# An antibody Fv against a GntR family regulator

The target is a GntR family transcriptional regulator/aminotransferase from the Pseudomonas syringae group, possibly a single domain of it.

Target sequence: MQSVQQRLISQQVKTQRSLLARGWKFDIAPQGGIFIWVYHPDLPDLQPFMNKLEQHKILLMPGSAFSVSRDYQRYARINCTHFSETVEEHFSV

Starting Fv, numbered sequentially along each chain: VH: EVKLVESGEGLVKPGGSLKLSCAASGFTFKRSLMSWVRQTPEKRLDWVAYINSYINVIYYADTVKGRFTISRDNARNTLYLQMSSLKSEDTAMYYCTRRWYSGSGEFKEVWGTGTTVTVSS VL: DIVMTQSQKFMSTSVGDRVSVTCKASQNVNDVLAWYQQKSGQSPKVVIYSASTRASGVPDRFTGSGSGTDFTLTISNVQSEDLAEYFCHQSWYTNFTFGGGTKLEIK

Predicted complex (target, then binder):
Amino acid sequence: MQSVQQRLISQQVKTQRSLLARGWKFDIAPQGGIFIWVYHPDLPDLQPFMNKLEQHKILLMPGSAFSVSRDYQRYARINCTHFSETVEEHFSV
Amino acid sequence: EVKLVESGEGLVKPGGSLKLSCAASGFTFKRSLMSWVRQTPEKRLDWVAYINSYINVIYYADTVKGRFTISRDNARNTLYLQMSSLKSEDTAMYYCTRRWYSGSGEFKEVWGTGTTVTVSS
Amino acid sequence: DIVMTQSQKFMSTSVGDRVSVTCKASQNVNDVLAWYQQKSGQSPKVVIYSASTRASGVPDRFTGSGSGTDFTLTISNVQSEDLAEYFCHQSWYTNFTFGGGTKLEIK
Repeated sequence: MQSVQQRLISQQVKTQRSLLARGWKFDIAPQGGIFIWVYHPDLPDLQPFMNKLEQHKILLMPGSAFSVSRDYQRYARINCTHFSETVEEHFSV
Repeated sequence: EVKLVESGEGLVKPGGSLKLSCAASGFTFKRSLMSWVRQTPEKRLDWVAYINSYINVIYYADTVKGRFTISRDNARNTLYLQMSSLKSEDTAMYYCTRRWYSGSGEFKEVWGTGTTVTVSS
Repeated sequence: DIVMTQSQKFMSTSVGDRVSVTCKASQNVNDVLAWYQQKSGQSPKVVIYSASTRASGVPDRFTGSGSGTDFTLTISNVQSEDLAEYFCHQSWYTNFTFGGGTKLEIK
């Protein structure tokens, strides 16, 4: 049996691989965390992208929810445990 | 083969208007990030406008905001730049560009050959 | 606006040499920095994106380094076909901006 930690690391790696294939970049989260912070080089602001995801009932935590700084508008937080095959297809921007 | 060809060159007086076109071929137009970038006679490169119609996003450089309009016609595979209230500073070679990521995640970008806009009194 | 400064307008080198073109951003642009090559009579072509990743078809002698505010394009074993003007470009914040360019001459 895999530990909860091992399953979370495996899902985090799978999520990162999928996002990289679609041009996304991220800061490396501590091992065992379920969240990663992502940005896309072509998207200086993620709000329009998150509006499109909302039309498909997919909600991400925006970086702007954690700071008033304009730097945070191009980041979003992804819960790797909720990153399914159907969710990932929307990240081809 | 991806190709971008700009047209609409012209000589206009300050305050005038001009519409540029960028004919695109060799790719699925509606899933591309496309931009207008200009190069001044002094060879400085200025980004002008950006459109991503997949997520319904348009951005303009502050120097052209309110005067220029970027748009796409997916049926004609054509990108447009409608320019108005033209100034001498808008004199440049105008390029359209397309960038995308391949199925393997590889970054791709192409530029057109450019079309000249001259604004002089 | 983020000002991208290429402090050397003009650089001269010889075939086989190693040359470095620098670019400084007035604010942190993370790694969303590209290097463009423009040969005379041609449109610009991307050679490095995301600060350090070579574009397809670009020779191994081109390397990009840096993040944040300080960036370098290094060309090792310079060849005569590397005669061009080189521009850095940030797209981290809107009003995307280019550097002023560095013309590379080959002796």

Every structure here, and every gain, loss or tie, is a computational estimate rather than a measurement.

## Light CDR3 and target Arg74

Trial 1 puts aspartate in place of light Ser91 and leucine in place of light Trp92. It ranks far worse than the parent, here the starting design. In the parent, both residues hydrogen-bond through their backbones to target Arg74, and the tryptophan lies against target Tyr39, Arg74 and Tyr75. The variant cannot be placed reliably, so its contacts are unknown. Leucine may cover too little of that surface, or the new charge may fit poorly.

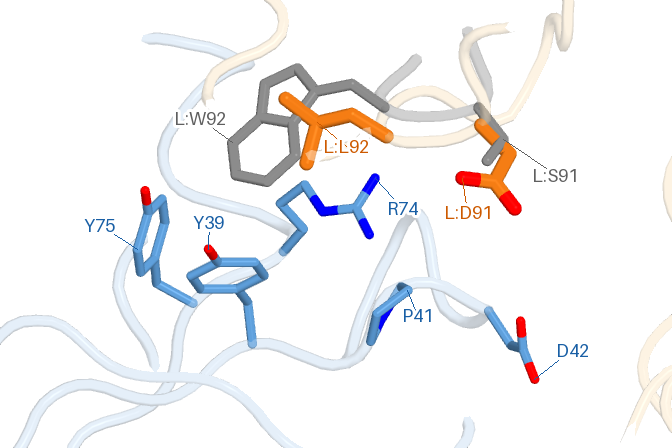
Light Trp92 to leucine and Ser91 to aspartate, overlaid on the parent's pose near target Tyr39, Arg74 and Tyr75, with old side chains gray, new ones orange and target residues blue. These views use one predicted model apiece and draw its polar contacts as dashes; a bond that most other predictions lack is treated as absent in the text.

Trial 2, with threonine in place of heavy Val57 and phenylalanine in place of light Trp92, is disfavored by the calculation. Threonine rests on target Pro48 just as valine does. Phenylalanine keeps the hydrogen bond and packing with target Arg74 but loses Tyr39 and Tyr75. The smaller ring is the likelier cause, though the swaps are not separated.

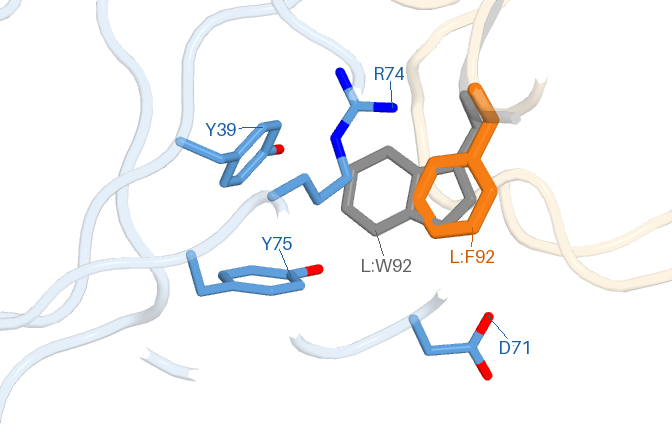
Phenylalanine in place of light Trp92, with target Tyr39, Asp71, Arg74 and Tyr75.

## Around target Asp42 and Pro44

Trial 3 sets asparagine in place of heavy Tyr50 and phenylalanine in place of light Thr94, and it underperforms in silico. Tyr50 leans on target Asp42 and hydrogen-bonds to its backbone, whereas the shorter asparagine makes no lasting contact. Phe94 still meets target Pro44. Elsewhere, new hydrogen bonds reach target Glu89 and His90, while contacts with Pro44, Tyr39 and Tyr75 are lost, suggesting that the Fv shifts.

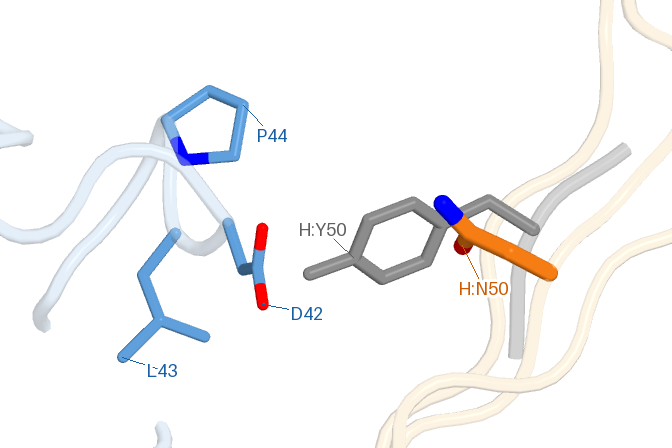
Asparagine in place of heavy Tyr50, with target Asp42, Leu43 and Pro44.

With leucine in place of heavy Tyr101 and tyrosine in place of light Thr94, trial 4 ranks far worse. The parent's Tyr101, in heavy CDR3, covers target Gly23 and His40, and Thr94 touches Pro44. No dependable model of the variant complex emerges. A branched leucine may be a poor substitute for a flat ring, and added bulk at light 94 may also contribute.

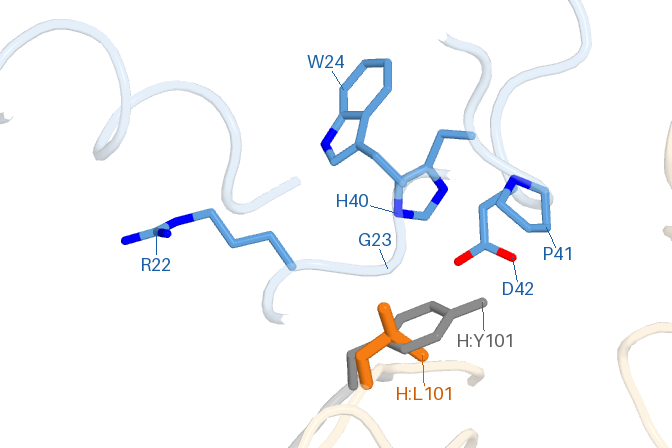
Leucine in place of heavy Tyr101, overlaid on the parent's pose near target Gly23, His40 and Asp42.

Trial 5 introduces proline in place of heavy Leu33 and phenylalanine in place of heavy Tyr50. The calculation strongly disfavors it. Both original residues press against target Asp42, and the variant's placement is uncertain. Phenylalanine lacks the hydroxyl for the bond to that residue's backbone, and proline could distort heavy CDR1, so either might be responsible.

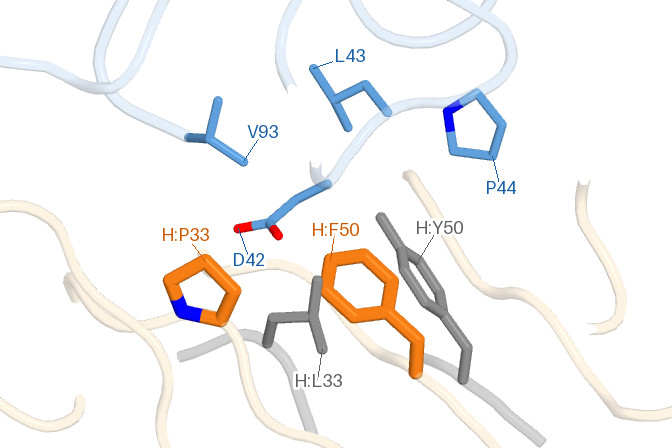
Heavy Tyr50 to phenylalanine and Leu33 to proline, with target Asp42, Leu43, Pro44 and Val93.

Serine in place of heavy Tyr50 and lysine in place of heavy Arg99 make trial 6, which ranks worse. Serine has a hydroxyl but apparently lacks the reach to hold target Asp42. Lysine keeps the positive charge yet only grazes that aspartate, where arginine forms a salt bridge. New contacts from heavy Tyr54 to target His90 and heavy Tyr101 to target Arg22 do not appear to compensate.

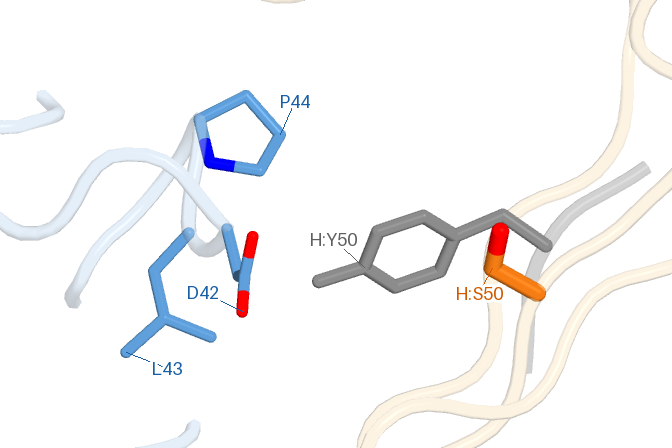
Serine in place of heavy Tyr50, with target Asp42, Leu43 and Pro44.

Trial 7 has serine in place of heavy Arg99 and proline in place of light Asn30, and it underperforms badly in silico. Serine cannot replace the salt bridge to target Asp42, and proline's side chain cannot replace the hydrogen bond from light CDR1 to target Tyr75. These are plausible causes, but the variant gives no trustworthy arrangement to inspect.

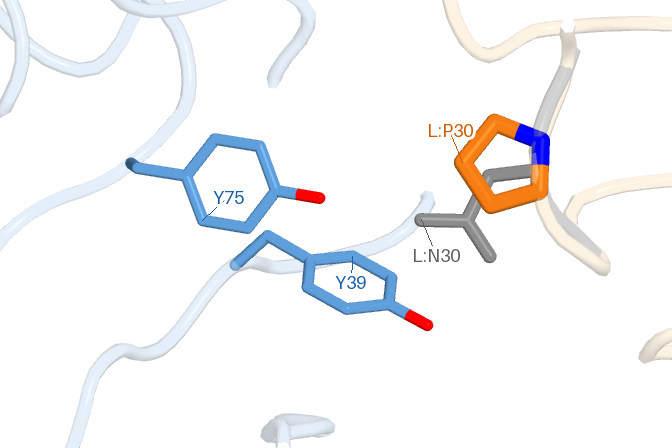
Proline in place of light Asn30, overlaid on the parent's pose near target Tyr39 and Tyr75.

## Light CDR3 and target Arg70 and Asp71

Trial 8 brings threonine in place of light Ser91 and histidine in place of light Tyr93. It is favored by the calculation. Threonine retains the backbone bond to target Arg74 and adds a hydrogen bond to the backbone of Pro41. Histidine preserves tyrosine's packing and hydrogen bond with target Asp71 while also touching Arg70.

Their neighbors adjust too. Light Trp92 now contacts and hydrogen-bonds to target Asp71, and light Thr94 leaves Pro44 for a backbone bond to Arg70. These modest changes seem to seat the loop more closely, though neither swap can be credited alone. Both carry forward in the new parent.

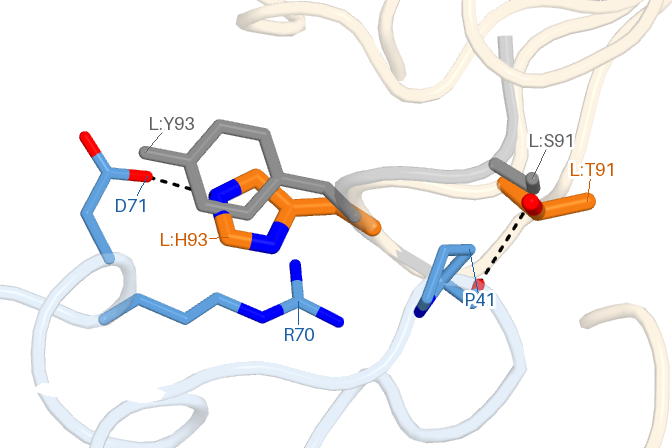
Light Tyr93 to histidine and Ser91 to threonine, with target Pro41, Arg70 and Asp71.

## Heavy-chain loops and neighboring light-chain contacts

In trial 9, methionine goes in place of heavy Ile55 and aspartate in place of heavy Gly105. The pair ranks far worse. Ile55, in heavy CDR2, occupies a hydrophobic patch of target Leu43, Pro48 and Phe49, while Gly105 just brushes target Ala21. The variant's position is unresolved. Flexible methionine may fill the patch less well, or the glycine site may not accommodate a side chain.

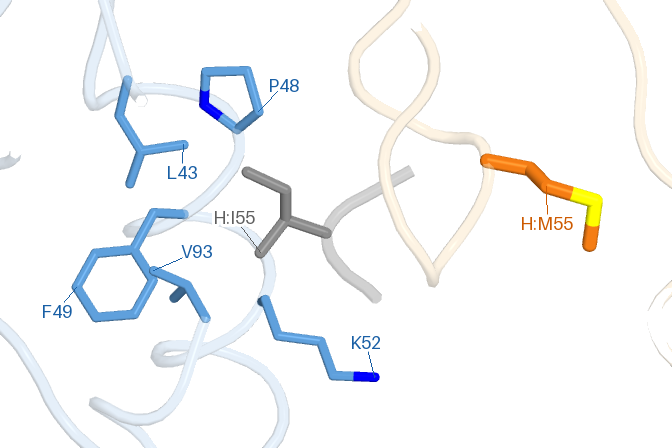
Methionine in place of heavy Ile55, overlaid on the parent's pose near target Leu43, Pro48 and Phe49.

Trial 10 uses serine in place of heavy Tyr101 and glutamate in place of light Asp31, and is strongly disfavored by the calculation. In this parent, Tyr101 spans target Arg22, Gly23 and His40, and Asp31 makes a salt bridge with target Lys25 and a hydrogen bond to Tyr39. With no credible model of the variant, the cause is a guess: serine removes the ring, and glutamate's extra length could misplace the charge.

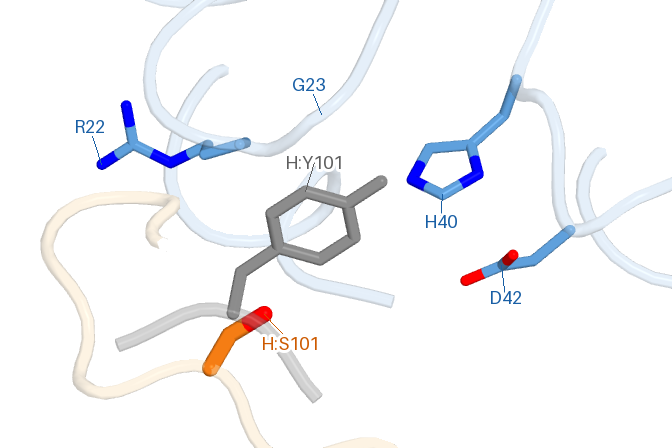
Serine in place of heavy Tyr101, overlaid on the parent's pose near target Arg22, Gly23 and His40.

Trial 11 combines histidine in place of heavy Tyr54 with tyrosine in place of light Trp92. It underperforms by a wide margin in silico. Tyr54 lies against target Lys52 and Val93 and hydrogen-bonds to Lys52 and the backbone of His90. Trp92 links target Tyr39, Asp71, Arg74 and Tyr75. Both replacements are aromatic but may be too small for these spans, although the variant's contacts cannot be established.

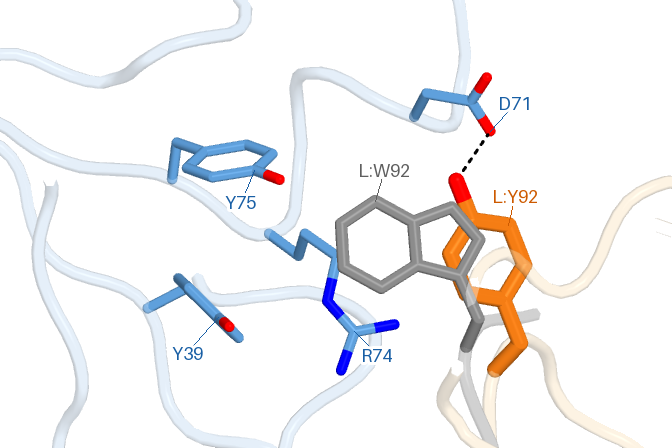
Tyrosine in place of light Trp92, with target Tyr39, Asp71, Arg74 and Tyr75.

Arginine in place of heavy Tyr54 and glutamate in place of heavy Gly105 leave trial 12 ranking far worse. Again the Fv finds no convincing position. Arginine would trade a ring for a positive charge beside target Lys52, and glutamate could crowd the loop near target Ala21.

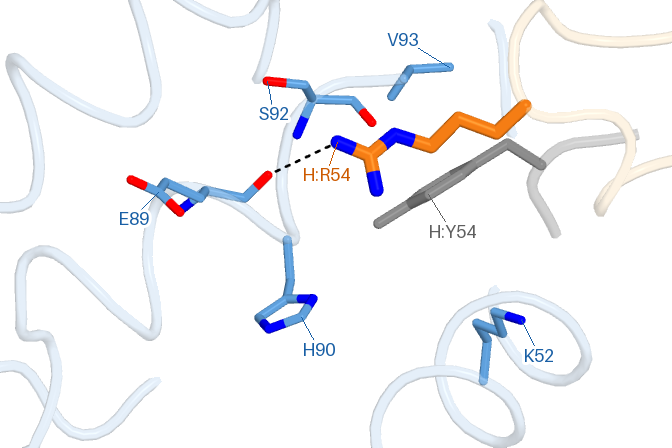
Arginine in place of heavy Tyr54, with target Lys52, His90 and Val93.

Trial 13 places phenylalanine in place of heavy Leu33 and asparagine in place of heavy Gly105. The calculation disfavors it heavily. Locally, both swaps add something: phenylalanine keeps target Asp42 and reaches Val93, and asparagine hydrogen-bonds to the backbone of Ala21. Light Thr94 also regains target Pro44. However, heavy Asn52 loses its bond to the backbone of target Val93, and heavy Tyr101 leaves target Gly23 and His40. The added bulk may displace contacts worth more than those it creates.

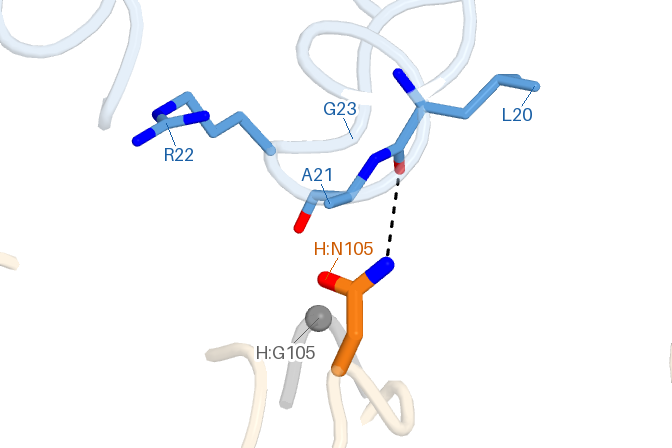
Asparagine in place of heavy Gly105, with target Leu20, Ala21, Arg22 and Gly23.

For trial 14, serine stands in place of heavy Asn52 and tyrosine in place of light Ser50. This variant ranks far worse. Serine touches target Val93 without asparagine's hydrogen bond, while the tyrosine, in light CDR2, keeps target Lys25 and adds Pro41. Heavy Tyr54 lets go of target Lys52, and new contacts appear at target Ser92, Asp45 and Asp42. A loosened heavy CDR2 may be the cost, but the contacts do not clearly explain so large a drop.

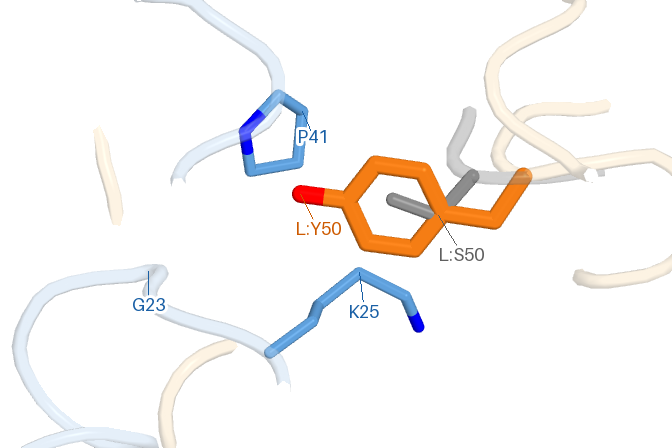
Tyrosine in place of light Ser50, with target Gly23, Lys25 and Pro41.

Trial 15, with tryptophan in place of heavy Tyr101 and leucine in place of heavy Phe107, outperforms the parent in silico. Tryptophan keeps target Arg22, Gly23 and His40, extends to Pro41 and hydrogen-bonds to Asp42. Its broad ring and NH donor seem well suited to this surface. Position 107 has no persistent target contact before or after, so tryptophan is the likelier contributor, though an indirect effect of leucine remains possible. Both swaps are kept.

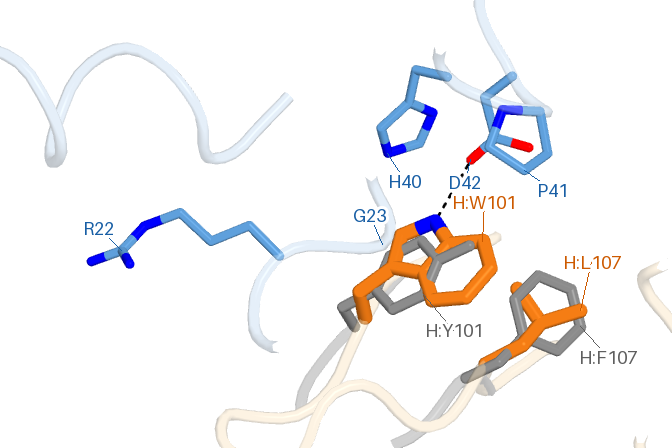
Heavy Tyr101 to tryptophan and Phe107 to leucine, with target Arg22, Gly23, His40, Pro41 and Asp42.

## What this target wants

The best design overall carries light Thr91 and His93 with heavy Trp101 and Leu107. It ranks far better than the start, and its predicted interface is moderately confident.

Final sequence: VH: EVKLVESGEGLVKPGGSLKLSCAASGFTFKRSLMSWVRQTPEKRLDWVAYINSYINVIYYADTVKGRFTISRDNARNTLYLQMSSLKSEDTAMYYCTRRWWSGSGELKEVWGTGTTVTVSS VL: DIVMTQSQKFMSTSVGDRVSVTCKASQNVNDVLAWYQQKSGQSPKVVIYSASTRASGVPDRFTGSGSGTDFTLTISNVQSEDLAEYFCHQTWHTNFTFGGGTKLEIK

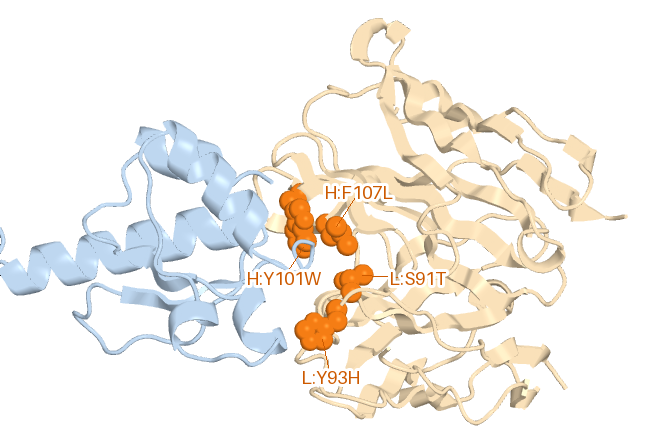
The whole final complex, with the target pale blue, the binder pale orange and side chains that differ from the start as orange spheres.

Because every trial pairs two swaps, preferences at single positions are inferences. The predictions favor tryptophans at light 92, across target Tyr39, Asp71, Arg74 and Tyr75, and at heavy 101, across target Arg22, Gly23, His40 and Pro41. They favor surrounding target Asp42 with heavy Arg99 for the salt bridge, Tyr50 for the backbone hydrogen bond and Leu33 for packing.

In heavy CDR2, the favored pattern is Asn52 bonding to target Val93, Tyr54 against Lys52 and His90, and branched hydrophobic residues at 55 and 57 by Pro48. On the light chain, it is Asn30 and Asp31 facing target Tyr75 and Lys25, with compact polar residues at 91, 93 and 94 along Pro41, Asp71 and Arg70.

The calculations argue against shrinking heavy 50, 54, 99 or 101 or light 92, putting proline at heavy 33 or light 30, adding a ring at light 94, and replacing heavy Gly105 with an acid or amide. New contacts accompany a better ranking here when the main existing ones survive.